Client: The target is a leucine-rich repeat-containing N-terminal plant-type domain-containing protein from Mesangiospermae.

Target sequence: MEHVFKIGTSFPSGSLTYVDLSDNSFTSGIQQISVGTLERVVYLNLSHNLQEGQLPTSIEKLKALQSLDLSYNKFGFGLVEALANLSHLETLKLQRNQFTGRIPAEFLNLKNLKGLDLSDNLLVGEILAGKPLSDFPQSCFTGNTGLCGKPLSPCKS

Starting binder: LNVPPDVKISVKSGSGSMIVPGLFTFLELKEEVKRKVKENGLSDEDYENIKVILKVVKDEIKKREQ

In silico complex, binder last:
Amino acid sequence: MEHVFKIGTSFPSGSLTYVDLSDNSFTSGIQQISVGTLERVVYLNLSHNLQEGQLPTSIEKLKALQSLDLSYNKFGFGLVEALANLSHLETLKLQRNQFTGRIPAEFLNLKNLKGLDLSDNLLVGEILAGKPLSDFPQSCFTGNTGLCGKPLSPCKS
Amino acid sequence: LNVPPDVKISVKSGSGSMIVPGLFTFLELKEEVKRKVKENGLSDEDYENIKVILKVVKDEIKKREQ
């Protein structure tokens, strides 16, 4: 089995842009990464680990992120509004966690979002109408028995 | 402190990339990273950022040995 750092030479020196620590059975790491000097990271993959607890608000310090994958972990508590401050975010994968609460209204501010997966969590409430959320298929939201509203079944009320 | 063989790390920067074999002690991993940083002409900033990642790896390996 081989685990390797690979550093590309096509960019100016001095900035780490791609980090993949997926599938490592790590129980933490996102806080250390988000408060460090990794402001130029474009791609962060911590999927398929054993991380738990609340996603830290310091996540917003990763200002250059275009792709964030925290899928297949044990994250809980609510989705933090701070995720919506990642203004360059294009892909957000949070499926297969234990996230609770509502989808923050601030997610409507993610104007560059073109990939989303919130499936298989404990999210509740109405999926707010409007872009970008209205652009995603039902499969991005399934497995959250408390969610309602398009593209899922209408809310009961 | 031994780095388990199933640990996977992949990083890229503007000046280079490296893959870390999973058959090192953590000390050997640090020395290999230092050597590759020097060999690839990477900046001090690149090394400081890689140290953040190495710290995460070190802390997680320690948890497994407790």
């Amino acid at each position: 089995m081989e685990h390797v750092f690979k550093i590309g030479t096509s960019f100016p020196s001095g900035s780490l842009t791609y980090v993949d620590l997926s599938d490592n059975s790590f129980t933490s790491g996102i806080q250390q990464i988000s408060v460090g000097t990794l402001e130029r990271v474009v791609y962060l993959n911590l999927s398929h680990n054993l991380q738990e607890g609340q996603l830290p608000t310091s996540i917003e310090k990763l200002k250059a992120l275009q792709s964030l994958d925290l899928s297949y972990n044990k994250f809980g508590f609510g989705l933090v509004e701070a995720l919506a401050n990642l203004s360059h975010l294009e892909t957000l994968k949070l499926q297969r966690n234990q996230f609770t609460g509502r989808i923050p209204a601030e997610f409507l501010n993610l104007k560059n979002l073109k990939g989303l997966d919130l499936s298989d969590n404990l999210l509740v409430g109405e999926i707010l109408a409007g872009k970008p959320l209205s652009d995603f298929p039902q499969s991005c939201f399934t497995g959250n028995t408390g969610l309602c509203g398009k593209p899922l079944s209408p809310c009961k009320s | 402190l031994n780095v388990p063989p199933d640990v996977k790390i992949s990083v890229k920067s503007g000046s280079g990339s490296m893959i870390v074999p999973g058959l090192f002690t953590f000390l050997e991993l640090k020395e290999e990273v230092k050597r590759k940083v020097k060999e690839n002409g990477l900046s001090d900033e690149d090394y400081e950022n890689i140290k953040v990642i190495l710290k995460v790896v070190k802390d997680e390996i320690k948890k497994r040995e407790q």

Consultant: Every structure and binding outcome here is a computed prediction, not a measurement.

Client: The first round is G16S. The binder's Gly16, in strand 2, forms a backbone hydrogen bond with target Gly8. Is the variant predicted to bind less or more avidly?

Consultant: About equally, so the starting binder remains the running best. Ser16 holds no steady contact, suggesting that bond is dispensable.

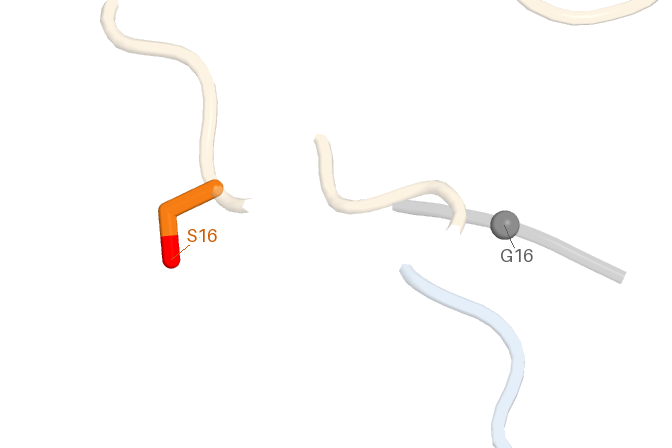
G16S, with no target residue near enough to draw; close-ups show old side chains gray, new ones orange and target residues blue. In every panel, a dashed line is a polar contact in that particular model; some don't hold up in repeat predictions, and the text doesn't count them.

Client: Pro5, in binder strand 1, hydrogen-bonds through its backbone to target His3. Would P5E strengthen the grip?

Consultant: No, predicted binding stays roughly where it was. Glu5 keeps that bond, which presumably depends little on the side chain.

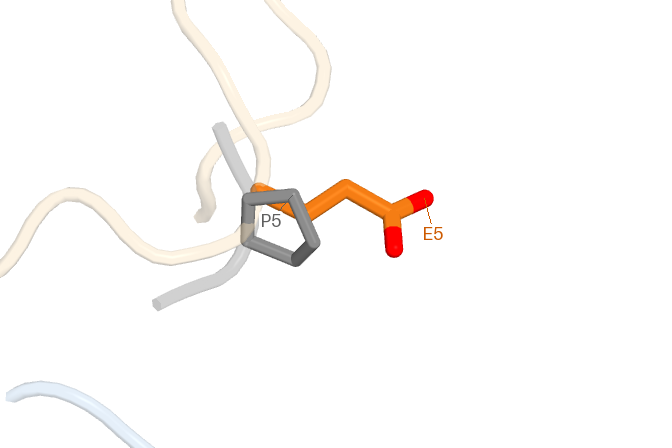
P5E, with no target residue near enough to draw.

Client: Ile53, in binder helix 2, rests against target Val19, Leu21 and Ile33. Would I53M be a step backward?

Consultant: Yes, predicted binding worsens, and no reliable pose emerges. This hydrophobic patch may suit compact, branched isoleucine better than long, flexible methionine.

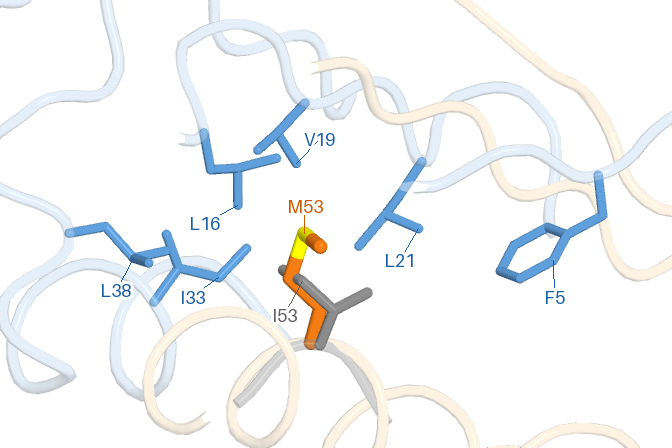
I53M among target Phe5, Leu16, Val19, Leu21, Ile33 and Leu38.

Client: Next come P5K, S15A, G22D and E60Q together. Pro5 bonds to target His3, loop residue Ser15 grazes target Gly8 and Thr9, and Gly22 in strand 2 brushes His3. Glu60, in helix 2, touches target Phe26 and hydrogen-bonds to Thr27 and Ser28. Less avid or more?

Consultant: Less, by prediction. The binder's placement becomes uncertain, and no single edit can be blamed.

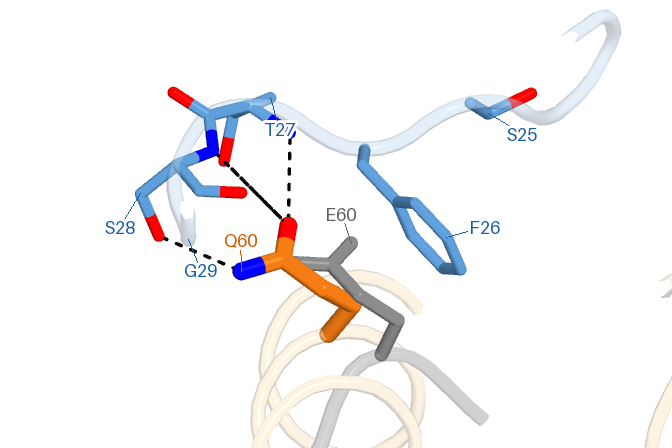
E60Q beside target Phe26, Thr27 and Ser28.

Client: Val56, in binder helix 2, sits against target Phe26, Gly29 and Gln32. Would V56A tighten the hold?

Consultant: No, it weakens the predicted grip and leaves no trustworthy pose. Alanine is probably too small to fill the space beside Phe26.

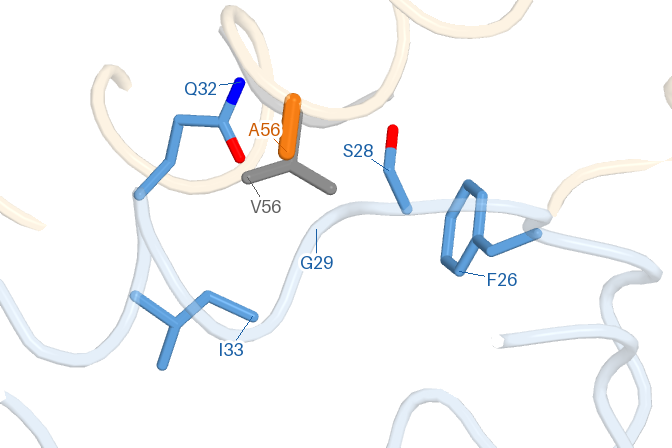
V56A near target Phe26, Gly29 and Gln32.

Client: Take S10R, M18F, I19W and V56G. Ser10, in strand 1, pairs backbones with target Asp20. In strand 2, Met18 touches target Phe5 and Ile7, and Ile19 lies along target Val4 to Lys6. Val56 meets target Phe26. A step backward?

Consultant: Yes, modelled binding worsens, with no settled pose. Losing the valine fits the previous round, but the other edits could also contribute.

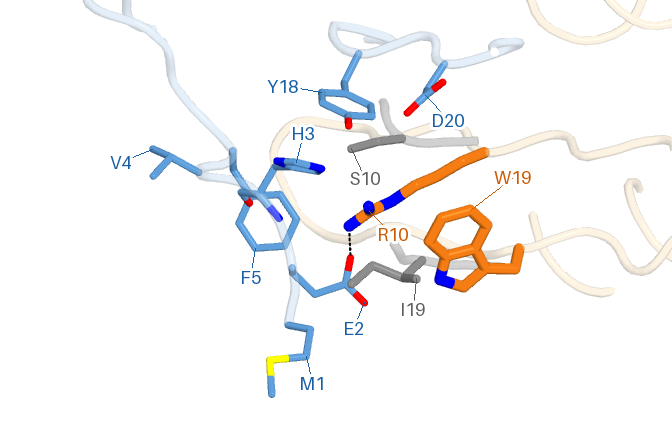
S10R and I19W with target Val4, Phe5, Tyr18 and Asp20.

Client: Ser13, in binder strand 1, pairs backbones with target Gly8 and touches Leu16. Does S13D bind less or more avidly than the running best?

Consultant: Equally avidly, in the prediction. Asp13 lies against target Gly8 and Thr9 instead, and gains and losses elsewhere appear to cancel.

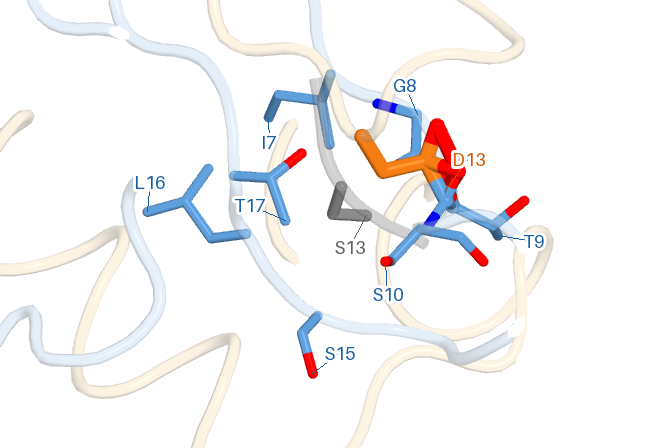
S13D near target Gly8, Thr9 and Leu16.

Client: Would S13E, replacing that same serine with a longer acid, strengthen the grip?

Consultant: No, computed binding holds about level. Glu13 only skims target Thr9, so serine's contacts here seem optional.

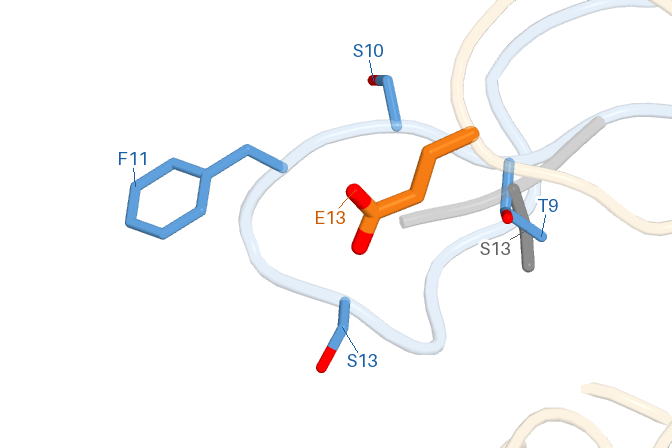
S13E near target Thr9, with the old binder overlaid on the new pose.

Client: Asp46, in binder helix 2, touches target Gly14 and hydrogen-bonds to Ser15's backbone. Would D46E be a setback?

Consultant: No, a predicted step forward, and it becomes the running best. Glu46 lies against both Gly14 and Ser15, while binder Asn49 gains a bond to target Leu16's backbone and Val57 reaches target Phe26. Bonds to target His3 disappear. The gain may come from how the helix settles, more than from glutamate itself.

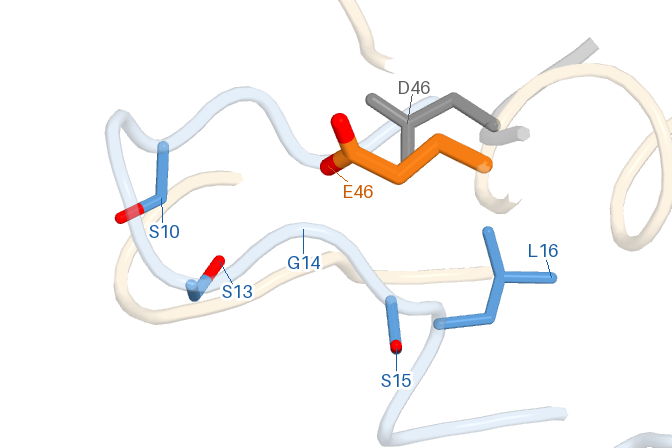
D46E beside target Gly14, Ser15 and Leu16.

Client: Now I53M goes onto this version, where Ile53 still touches target Val19, Leu21 and Ile33. Less avid or more?

Consultant: Far less avid, as modelled, again without a dependable pose. The patch seems to select for shape as well as greasiness.

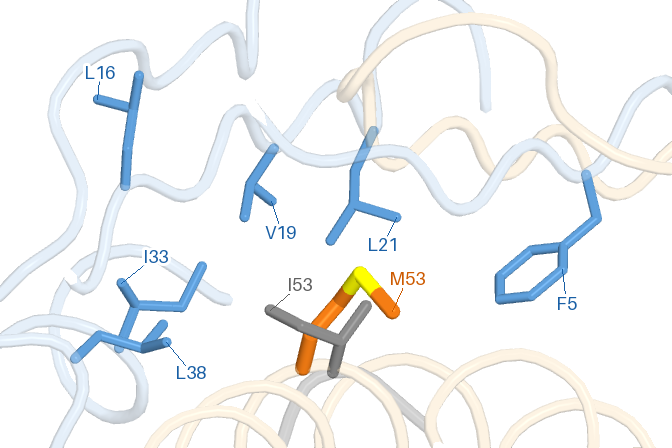
I53M with target Val19, Leu21 and Ile33.

Client: Asn49, in binder helix 2, hydrogen-bonds to the backbones of target Leu16 and Thr37 and touches Leu16 and Leu38. Would N49K strengthen the grip?

Consultant: No, expected binding is little changed. The pose shifts and Lys49 keeps only Leu38. Binder Glu46 picks up a bond to Leu16's backbone, perhaps compensating.

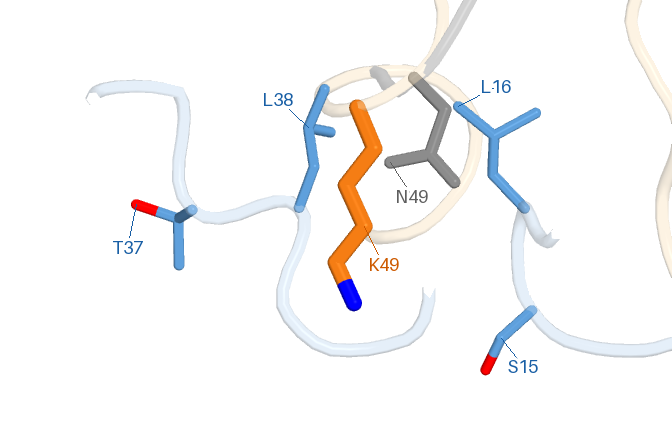
N49K near target Leu16, Thr37 and Leu38.

Client: Would I53P, at the same isoleucine on target Val19, Leu21 and Ile33, be a step backward?

Consultant: Yes, predicted binding worsens. Pro53 touches target Leu16 and Val19 but misses Leu21 and Ile33. It probably fills the patch poorly, and proline tends to distort helices.

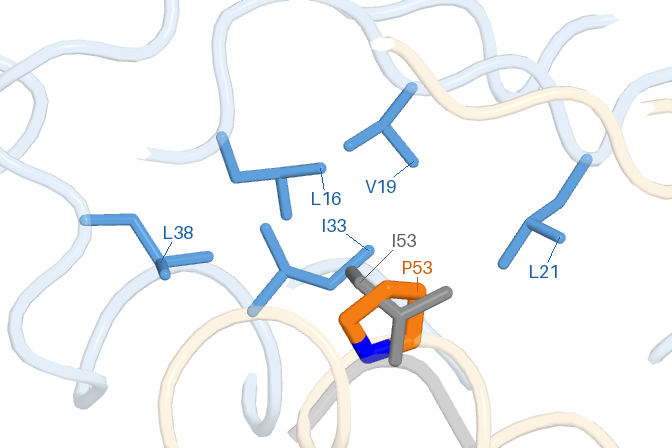
I53P among target Leu16, Val19, Leu21 and Ile33.

Client: Leu23, in binder strand 2, just brushes target Met1 and His3. How avidly does L23Y bind?

Consultant: About as avidly as the running best, by prediction. Tyr23 finds no lasting contact, so this position looks peripheral.

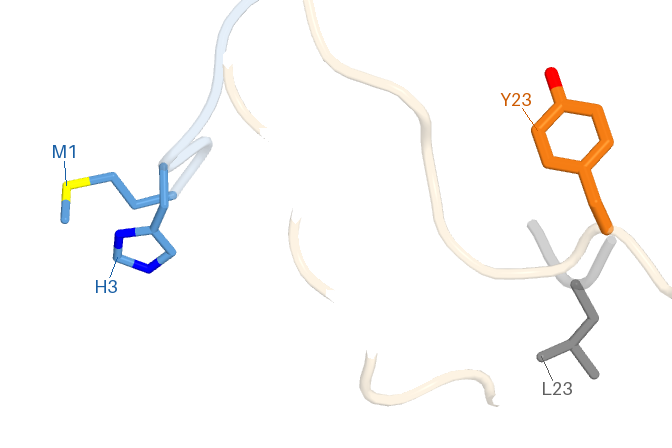
L23Y near target Met1 and His3.

Client: Pro21, also in binder strand 2, rests on target Glu2. Would P21T strengthen the grip?

Consultant: Yes, predicted binding strengthens greatly, making this the running best, with D46E retained. Thr21 has no steady target contact, so direct contacts don't explain it. The pose shifts, binder Glu46 gains target Leu16, and strand 1 loses contacts with target Phe5 and Lys6. Threonine suits strands better than proline and may help the binder's own fold.

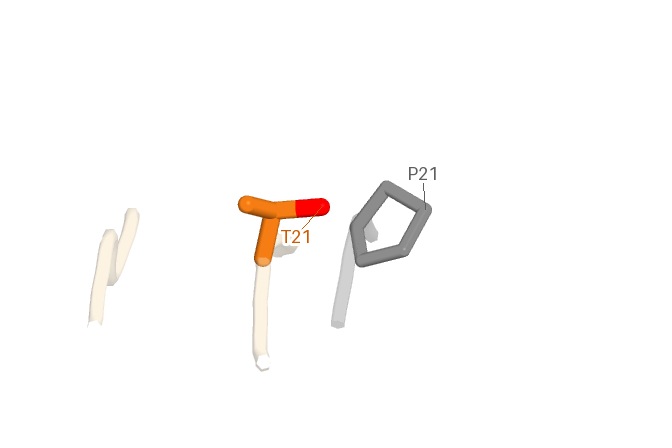
P21T, with the old binder overlaid on the new pose and no target residue near enough to draw.

Client: Binder Ser10 pairs backbones with target Asp20. Would S10E be a step backward?

Consultant: Yes, a large one in the predictions. Glu10 keeps the pairing and touches target Tyr18, but puts negative charge near Asp20. The pose shifts, separating binder Glu46 from target Leu16 and Val56 from Phe26. Repulsion may contribute, though the cost could depend on how the helix is anchored.

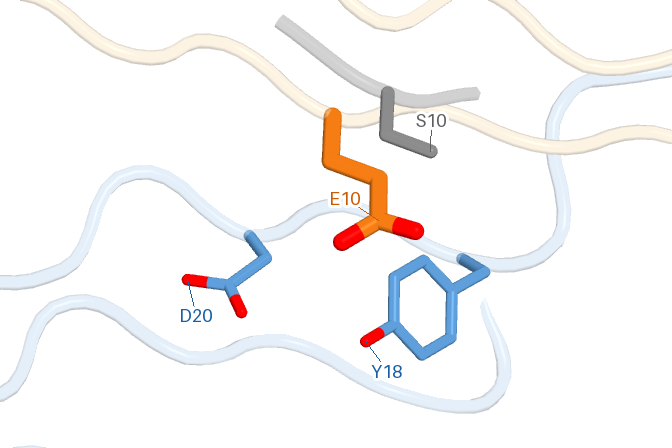
S10E beside target Tyr18 and Asp20, with the old binder overlaid on the new pose.

Client: Consider K8W, E46T, V56T and K63Y. Lys8, in strand 1, forms a salt bridge with target Asp23. Along helix 2, Glu46 covers target Gly14 to Leu16, Val56 meets Phe26, and Lys63 hydrogen-bonds to Thr27 and Ser28. Less avid or more?

Consultant: Far less, as computed, with no credible pose. Several contact sites change at once, so the damage can't be apportioned.

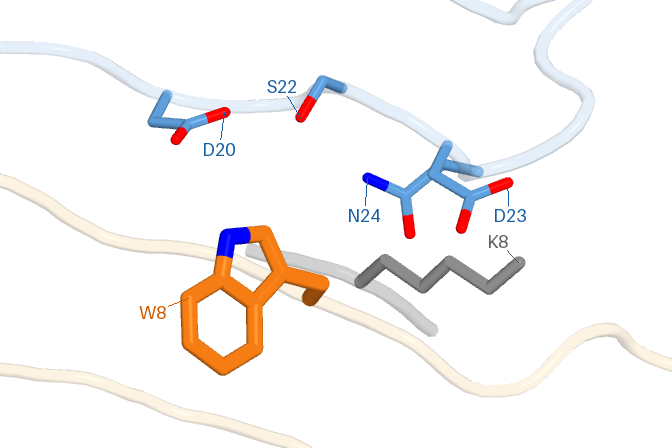
K8W near target Asp20, Asp23 and Asn24.

Client: Now P5M, S10E, E46D and N49E. Pro5 currently has no steady contact, Ser10 pairs with target Asp20, Glu46 covers target Gly14 to Leu16, and Asn49 bonds to target Leu16 and Thr37. Would these strengthen the grip?

Consultant: Yes, predicted binding strengthens, and all four enter the running best. Met5 reaches target Phe26. Asp46 hydrogen-bonds to target Ser15, while Glu49 bonds to the backbones of Ser15 and Leu16 and touches Gly14, Leu16 and Leu38. Glu10 still sits near Asp20, so better anchoring elsewhere may offset that repulsion. No edit can be credited individually.

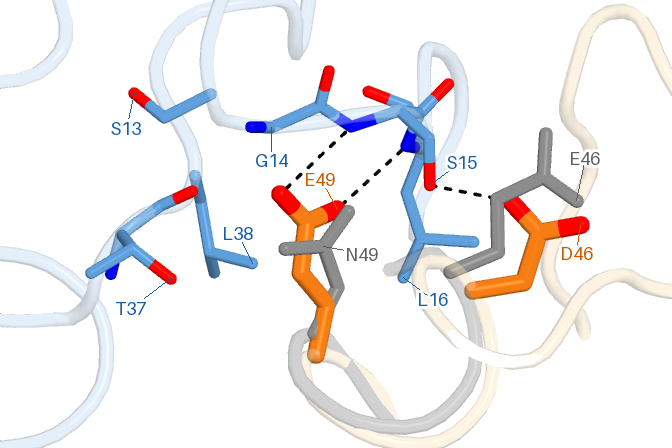
N49E and E46D beside target Gly14, Ser15, Leu16 and Leu38.

Client: Would E49Q be a step backward, given Glu49's bonds to target Ser15 and Leu16?

Consultant: No, more like standing still in the predictions. Gln49 bonds to the backbones of target Leu16 and Thr37 and still touches Leu38, so the charge appears unnecessary.

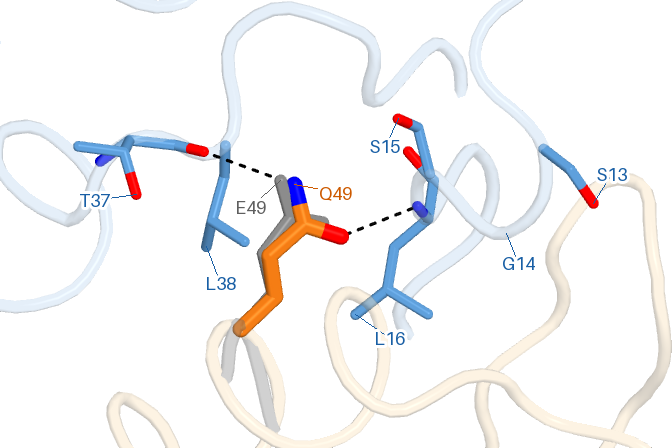
E49Q near target Ser15, Leu16, Thr37 and Leu38.

Client: Take S43F, E49V, D59S and E60Q. Loop residue Ser43 grazes target Ser15, and Glu49 bonds to target Ser15 and Leu16. In helix 2, Asp59 bonds to target Gln32 and Glu60 to Thr27. Less avid or more?

Consultant: Less avid, by prediction. Phe43 touches target Gly14, and Ser59 and Gln60 keep those hydrogen bonds. Val49 still touches Leu16 and Leu38 but loses its bonds. That might matter, although Lys49 managed without them, so the cause is unresolved.

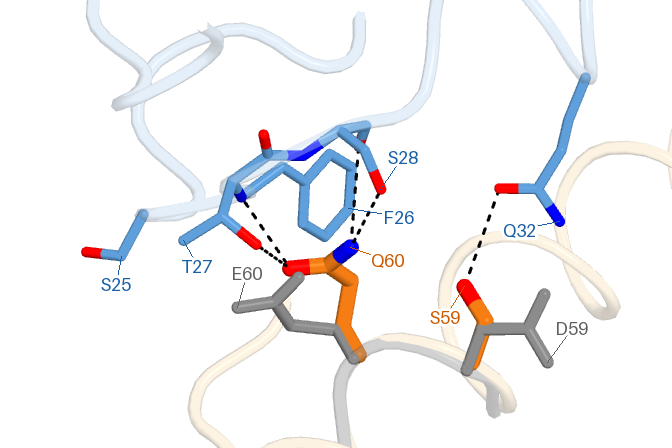
E60Q and D59S near target Phe26, Thr27, Ser28 and Gln32.

Client: Which design is best overall?

Consultant: The one carrying P5M, S10E, P21T and N49E, with position 46 back to aspartate. Its predicted binding is far better than the start's, and its modelled interface is confident.

Final sequence: LNVPMDVKIEVKSGSGSMIVTGLFTFLELKEEVKRKVKENGLSDEDYEEIKVILKVVKDEIKKREQ

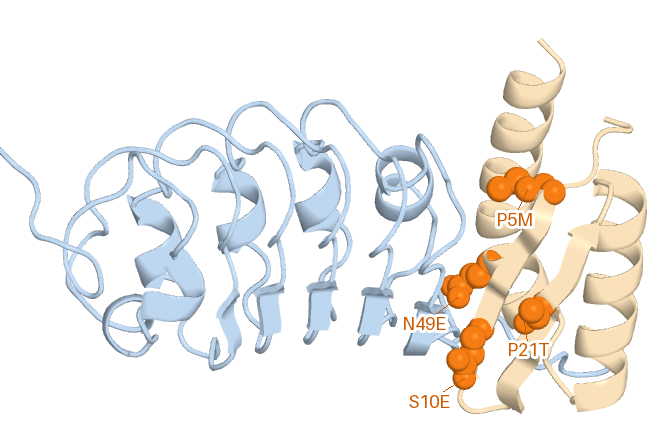
The final complex, target pale blue and binder pale orange, with side chains that differ from the start as orange spheres.

Client: What does this target want from a binder?

Consultant: The predictions favor a strand paired along target Thr17 to Asp20, with binder Ile9 and Val11 against target Leu21, Leu16 and Val19, and a helix lying alongside. That helix needs branched hydrophobic side chains: Ile53 against target Leu21, and Val56 against target Phe26, which Met5 and Val57 also touch.

Polar residues flank this core. An acid at binder position 46 and glutamate or glutamine at 49 suit the target loop from Gly14 to Leu16. Binder Asp59, Glu60 and Lys63 hydrogen-bond to target Gln32, Thr27 and Ser28, though none is tested alone. Away from the interface, threonine is strongly favored over proline at binder position 21.

The predictions argue against methionine or proline at 53, shrinking Val56, and introducing Glu10 beside target Asp20 on its own.